# Designing a minibinder against the arginine repressor

The arginine repressor is a bacterial protein that regulates the genes of arginine metabolism.

Target sequence: MRKADRHLLIKQIIEEFPIRTQEDLLTRLGDYQVTATQATISRDIRDLKIVKVPDADGLPRFVLFHGEDDDETKNEEEQRLIRMIEEIVLKVERVHFLTIIGTLPDNAHLFASILDDIKPPHMLSTIAGFDTVIVLSESEEDAKKIELYFKEHLLH

Starting binder, 66 residues: GSPEARREYYSFKRFYYRVARPLLSEAVRLVREGAGNARERVLPLARENRALREPLARYRRPALAN

The target site comprised strands bearing Ile127, Ala128, Ile134 and Leu136, a helix bearing His109 and Asp116, and loops bearing Phe97 and Asp106. The binder faced it with two helices. Each mutant was made from, and compared with, the template, meaning the best design so far. All structures, and all gains or losses in binding, were computed rather than measured.

## 1. Leu45→Asn

The predicted interface for Leu45→Asn was far worse than the template's. Leu45, on the binder's second helix, had only grazed target Ile127, and the mutant could not be placed reliably on the target. So small a contact hardly explained the loss; asparagine, being polar and a poor helix former, may have unsettled the binder itself.

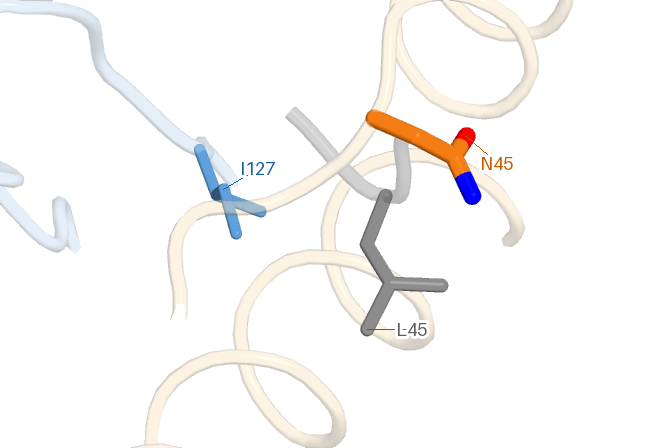
Leu45→Asn near target Ile127, overlaid on the template's pose, with the old side chain gray, the new one orange and target residues blue. These views use one predicted model apiece and draw its polar contacts as dashes; the text goes by what most predictions agree on, which may be fewer bonds.

## 2. Arg53→Lys

With Arg53→Lys installed, the design was predicted to be a far inferior binder. From the second helix, Arg53 had lain against target His109 and Ala128, formed a salt bridge with Asp116 and hydrogen-bonded to Thr126. The mutant had no dependable binding mode. Lysine kept the charge, so arginine's reach and its ability to bond to several partners at once probably mattered.

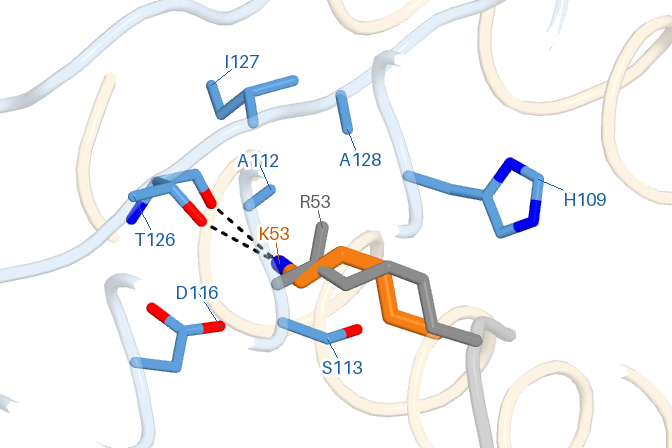
Arg53→Lys among target His109, Asp116, Thr126 and Ala128.

## 3. Arg32→His

Arg32→His left the binder sticking about as tightly as before in the model. The binder shifted, but this first-helix position rested against target Val95 with either side chain. That contact apparently did not require arginine's length or charge.

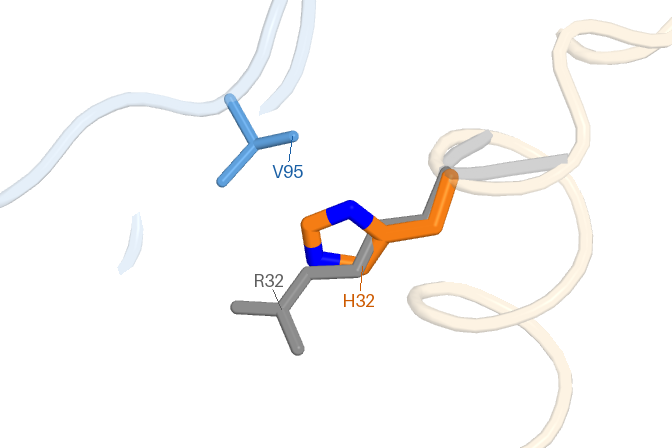
Arg32→His beside target Val95, with the template overlaid on the new pose.

## 4. Tyr17→Pro

Predicted affinity was greatly diminished by Tyr17→Pro. In the first helix, Tyr17 had hydrogen-bonded to target Asp106 and His109 and pressed against His109, Gly129 and Phe130. No convincing complex emerged for the mutant. Proline removed the ring and hydroxyl and also tends to break helices, so either effect could have been responsible.

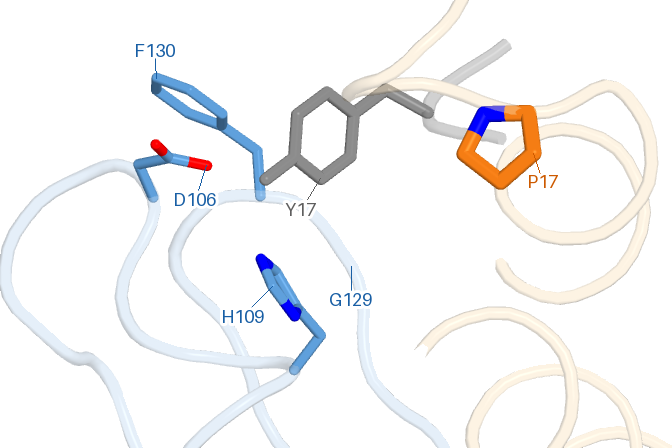
Tyr17→Pro near target Asp106, His109, Gly129 and Phe130, overlaid on the template's pose.

## 5. Lys13→Gln

The modelled complex bearing Lys13→Gln was likely far looser than the template's. Lys13, in the first helix, had lain against target Asp106 and formed a salt bridge with it, whereas the mutant's placement was uncertain. Glutamine is polar but neutral, which suggested that the charge pairing was important.

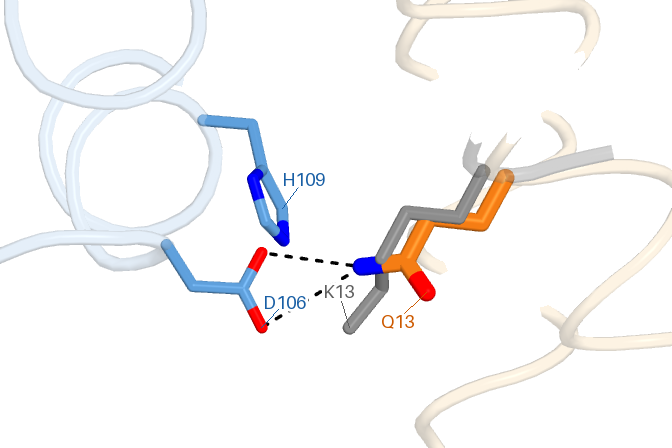
Lys13→Gln near target Asp106 and His109.

## 6. Leu24→His, Leu56→Asn and Pro62→Tyr

Computed against the template, Leu24→His, Leu56→Asn and Pro62→Tyr together were strongly negative for binding. Leu24, in the first helix, had contacted target Ile127 and Ile134. In the second helix, Leu56 had met His109, while Pro62 had no lasting partner. The mutant did not dock reliably. Two nonpolar contact residues had been replaced at once, and no single mutation could be blamed.

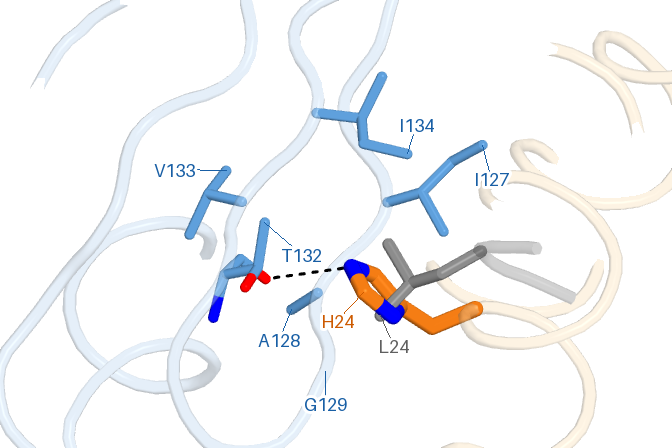
Leu24→His near target Ile127, Thr132 and Ile134.

## 7. Arg50→Ser

The predicted interface for Arg50→Ser was worse than the template's. Arg50, in the second helix, had formed a salt bridge with target Asp116. The short, neutral serine scarcely reached that residue, and the binder shifted. Asp116 seemed to benefit from a second positive partner alongside binder Arg53.

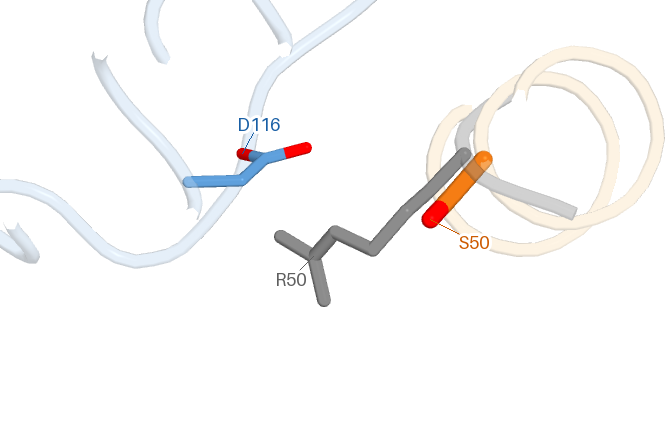
Arg50→Ser beside target Asp116, with the template overlaid on the new pose.

## 8. Lys13→Tyr, Val28→Ile and Asn66→Ser

With Lys13→Tyr, Val28→Ile and Asn66→Ser installed, the design was expected to be an inferior binder. Tyr13 replaced the salt bridge to target Asp106 with a hydrogen bond. Ile28, in the first helix, packed against Ile100 and Ile134, which valine had only brushed, and terminal residue 66 stayed free.

The binder moved: its Leu24 gained contact with target Ala128, but its Tyr17 lost the bond to Asp106 and the packing against His109. The result agreed with a need for charge at position 13, although the mutations were not separated.

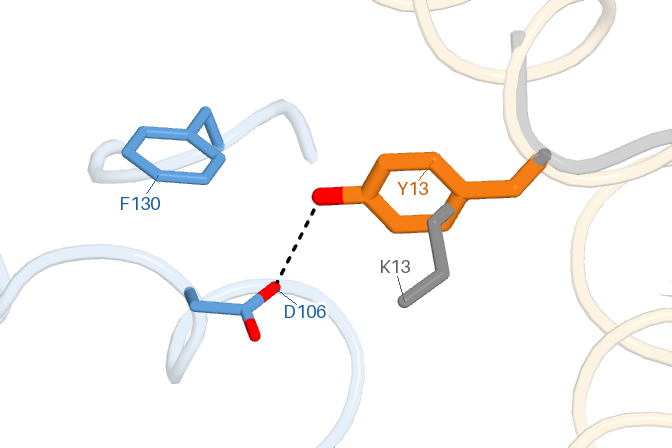
Lys13→Tyr near target Asp106 and Phe130, with the template overlaid on the new pose.

## 9. Pro55→Arg

Pro55→Arg made the binder stick more tightly in the model. Neither residue at this second-helix position touched the target consistently. The pose shifted and binder Ala38 lost contact with target Phe97, so the contacts did not explain the gain. Removing a proline may have steadied the helix carrying Arg50 and Arg53. This mutant became the template.

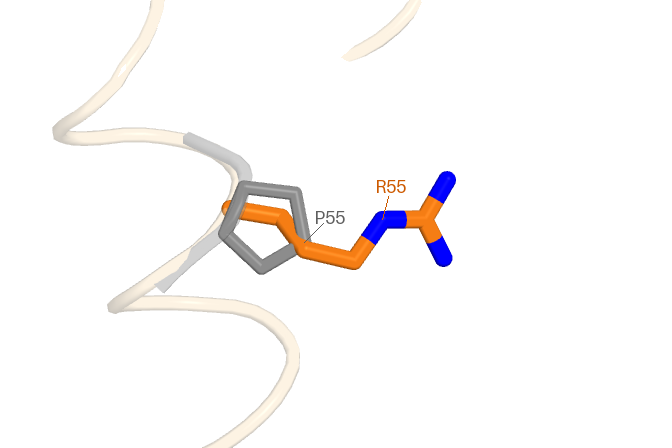
Pro55→Arg, with the earlier template overlaid on the new pose and no target residue close enough to draw.

## 10. Ala20→Asp

Predicted affinity fell sharply with Ala20→Asp. Ala20, in the first helix, had lightly touched target Ala128 and Gly129. Aspartate pressed against Gly129 and the binder shifted, its Arg53 gaining a hydrogen bond to the Thr126 backbone and its Leu24 losing contact with Thr132. A larger, charged side chain was probably costly in this close space, with no positive partner.

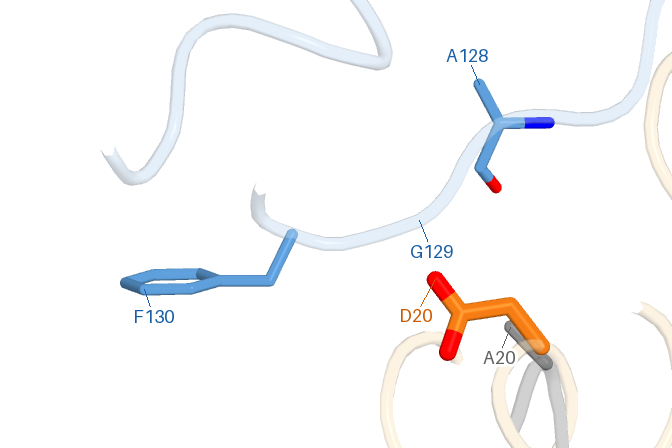
Ala20→Asp against target Ala128, Gly129 and Phe130, with the template overlaid on the new pose.

## 11. Leu24→Gln

The modelled complex bearing Leu24→Gln was likely tighter than the template's. Leucine had packed against target Ile127, Thr132 and Ile134. Glutamine kept contact with both isoleucines and added hydrogen bonds to the backbone of Ile127 and Thr132. Its flexible chain and terminal amide appeared to suit strands that offered both nonpolar side chains and available backbone groups. The mutation was carried forward.

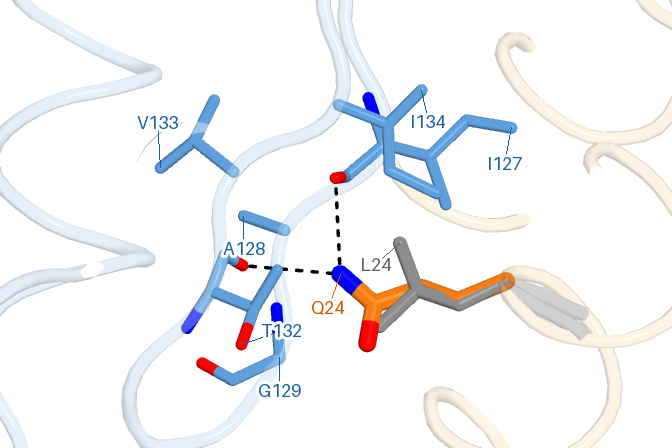
Leu24→Gln among target Ile127, Thr132 and Ile134, with the earlier template overlaid on the new pose.

## 12. Asn49→Ile

The computed outcome of Asn49→Ile was strongly negative for binding. Asn49, in the second helix, had touched target Ile127 and Ala128 and hydrogen-bonded to the Ala128 backbone. Isoleucine retained only the Ile127 contact. Lacking an amide, it presumably left that backbone group without its partner.

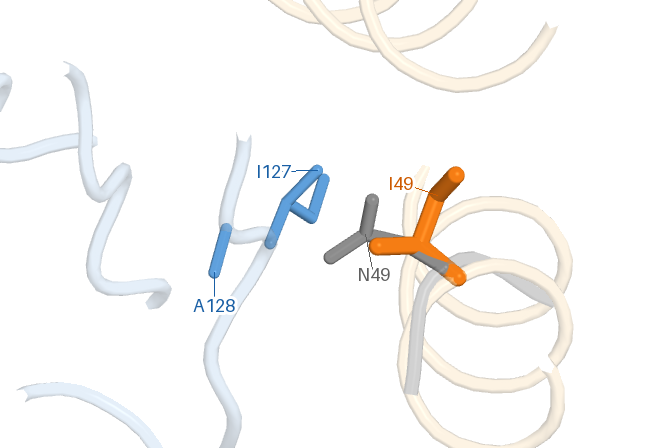
Asn49→Ile beside target Ile127 and Ala128, with the template overlaid on the new pose.

## 13. Tyr10→Glu, Pro22→Leu and Pro62→Ala

The predicted interface for Tyr10→Glu, Pro22→Leu and Pro62→Ala was better than the template's. Positions 10 and 22 lay in the first helix and 62 in the second, and none engaged the target steadily before or after. Elsewhere, binder Tyr16 gained contact with target Gly129, and binder Arg60 with target Leu110. Replacing two prolines with good helix formers may have helped, but no mutation could be credited alone. All three entered the template.

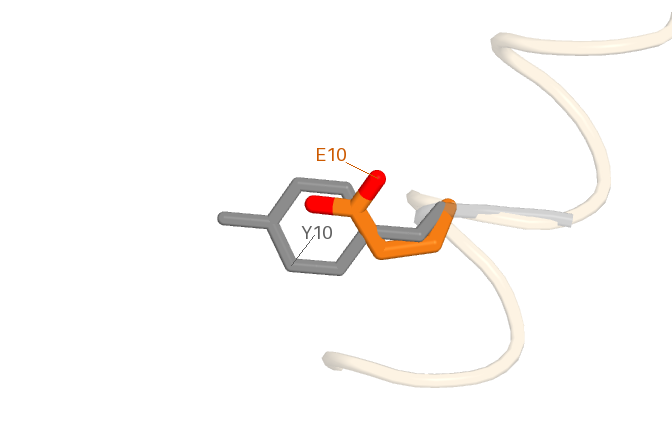
Tyr10→Glu, with no target residue close enough to draw.

## 14. Leu45→Phe

With Leu45→Phe installed, the design was predicted to be a roughly equivalent binder, and the template was kept. Like leucine, phenylalanine only skimmed target Ile127. Binder Tyr16 gained contact with Ala128, while binder Ala46 lost contact with Ile127. Taken with the asparagine mutant, this suggested that position 45 needed nonpolar character more than a particular shape.

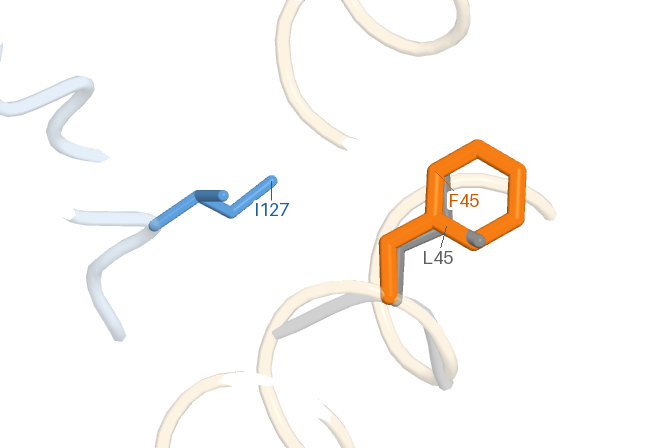
Leu45→Phe near target Ile127.

## 15. Asn37→Gly

In the model, Asn37→Gly made the binder stick much as before, and it was not adopted. This position, in the loop between the helices, had no persistent target contact with either residue, and loops often accommodate glycine. Binder Tyr17 gained a hydrogen bond to target His109 without evident benefit.

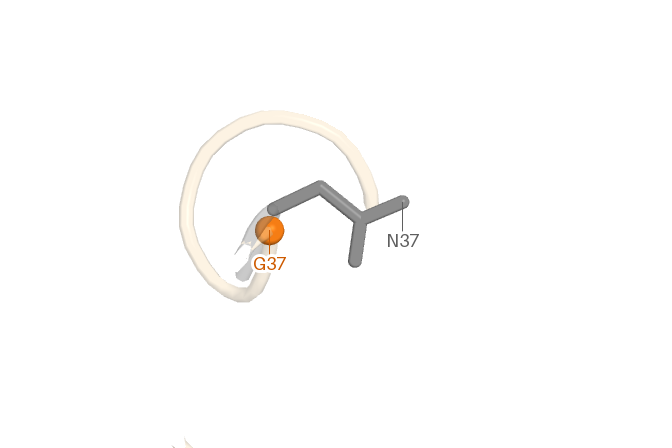
Asn37→Gly, with no target residue close enough to draw.

## 16. Ala46→Val, Asn49→Phe and Arg53→Ser

Predicted affinity dropped steeply with Ala46→Val, Asn49→Phe and Arg53→Ser, all in the second helix. Val46 touched target Ile127, as alanine had. Phe49 spread over Thr126, Ile127 and Ala128 but lacked the backbone hydrogen bond. Ser53 gave up all of arginine's contacts, including the Asp116 salt bridge and Thr126 hydrogen bond.

Binder Lys13 also lost packing against target Asp106, and binder Tyr16 against His109 and Gly129. The earlier single mutants pointed to positions 49 and 53 as the likely causes.

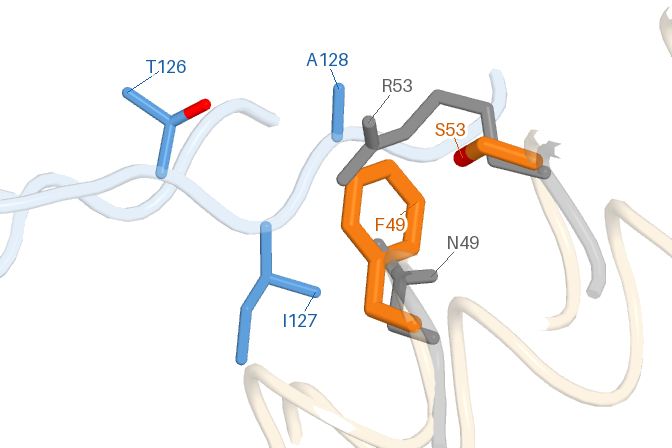
Asn49→Phe and Arg53→Ser near target Thr126, Ile127 and Ala128, with the template overlaid on the new pose.

## 17. Gln24→Phe

The modelled complex bearing Gln24→Phe was likely looser than the template's. The ring covered target Ala128 and Gly129 as well as Ile127, Thr132 and Ile134, and binder Tyr16 gained contact with Ala128. Glutamine's backbone hydrogen bonds were gone, however, and the broader packing apparently did not compensate.

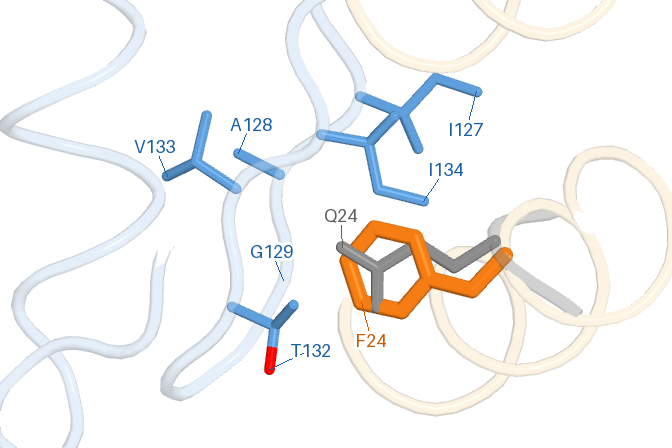
Gln24→Phe among target Ile127, Ala128, Gly129, Thr132 and Ile134.

## 18. Tyr16→Phe

Computed against the template, Tyr16→Phe was essentially neutral for binding, and tyrosine was retained. In the first helix, either ring lay against target His109 and Gly129. The hydrogen bond to the Ala128 backbone disappeared, while binder Tyr17 gained one to His109. The hydroxyl thus seemed dispensable, or its loss was offset.

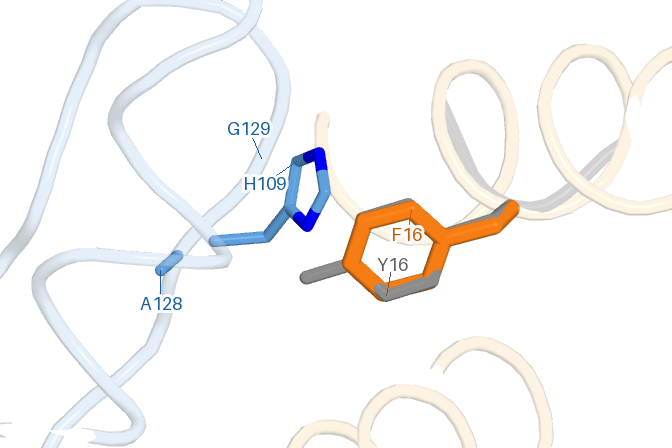
Tyr16→Phe near target His109, Ala128 and Gly129.

## The final design

The best design, mutant 13, carried Tyr10→Glu, Pro22→Leu, Leu24→Gln, Pro55→Arg and Pro62→Ala. It was predicted to bind far better than the starting design, with a confidently modelled interface.

Final sequence: GSPEARREYESFKRFYYRVARLLQSEAVRLVREGAGNARERVLPLARENRALRERLARYRRAALAN

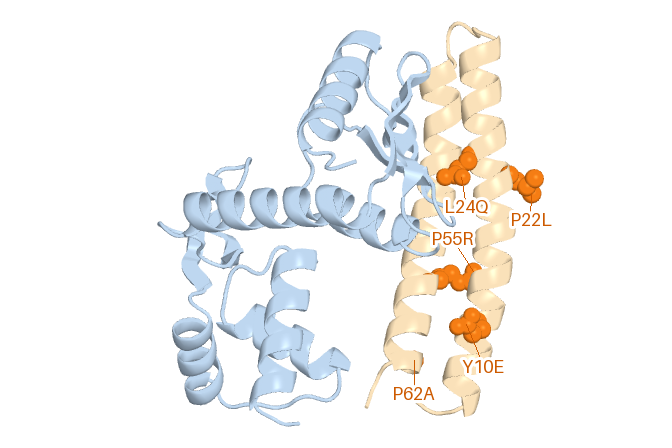
The final complex, with the target pale blue, the binder pale orange and side chains that differ from the start shown as orange spheres.

## What the target wants from a binder

The predictions favored positive side chains facing the target's aspartates: binder Lys13 at Asp106, and Arg50 and Arg53 at Asp116, with lysine no substitute at 53. Along the target's strands they favored amides, Gln24 and Asn49, that could bond to the backbone at Ile127, Ala128 and Thr132.

Binder Tyr17 and an aromatic ring at 16 covered target His109 and Gly129. Position 20 appeared to need a small, uncharged residue, and position 45 a nonpolar one. Binder Val31, Val42 and Leu43 supplied nonpolar contacts around target Phe97 and Leu136, and Arg39 bonded to the Glu138 backbone, but these went untested.

The predictions argued against neutralizing the salt bridges, trading the amides for nonpolar bulk, or placing aspartate against Gly129. They also favored helices with fewer prolines, even at positions that did not touch the target.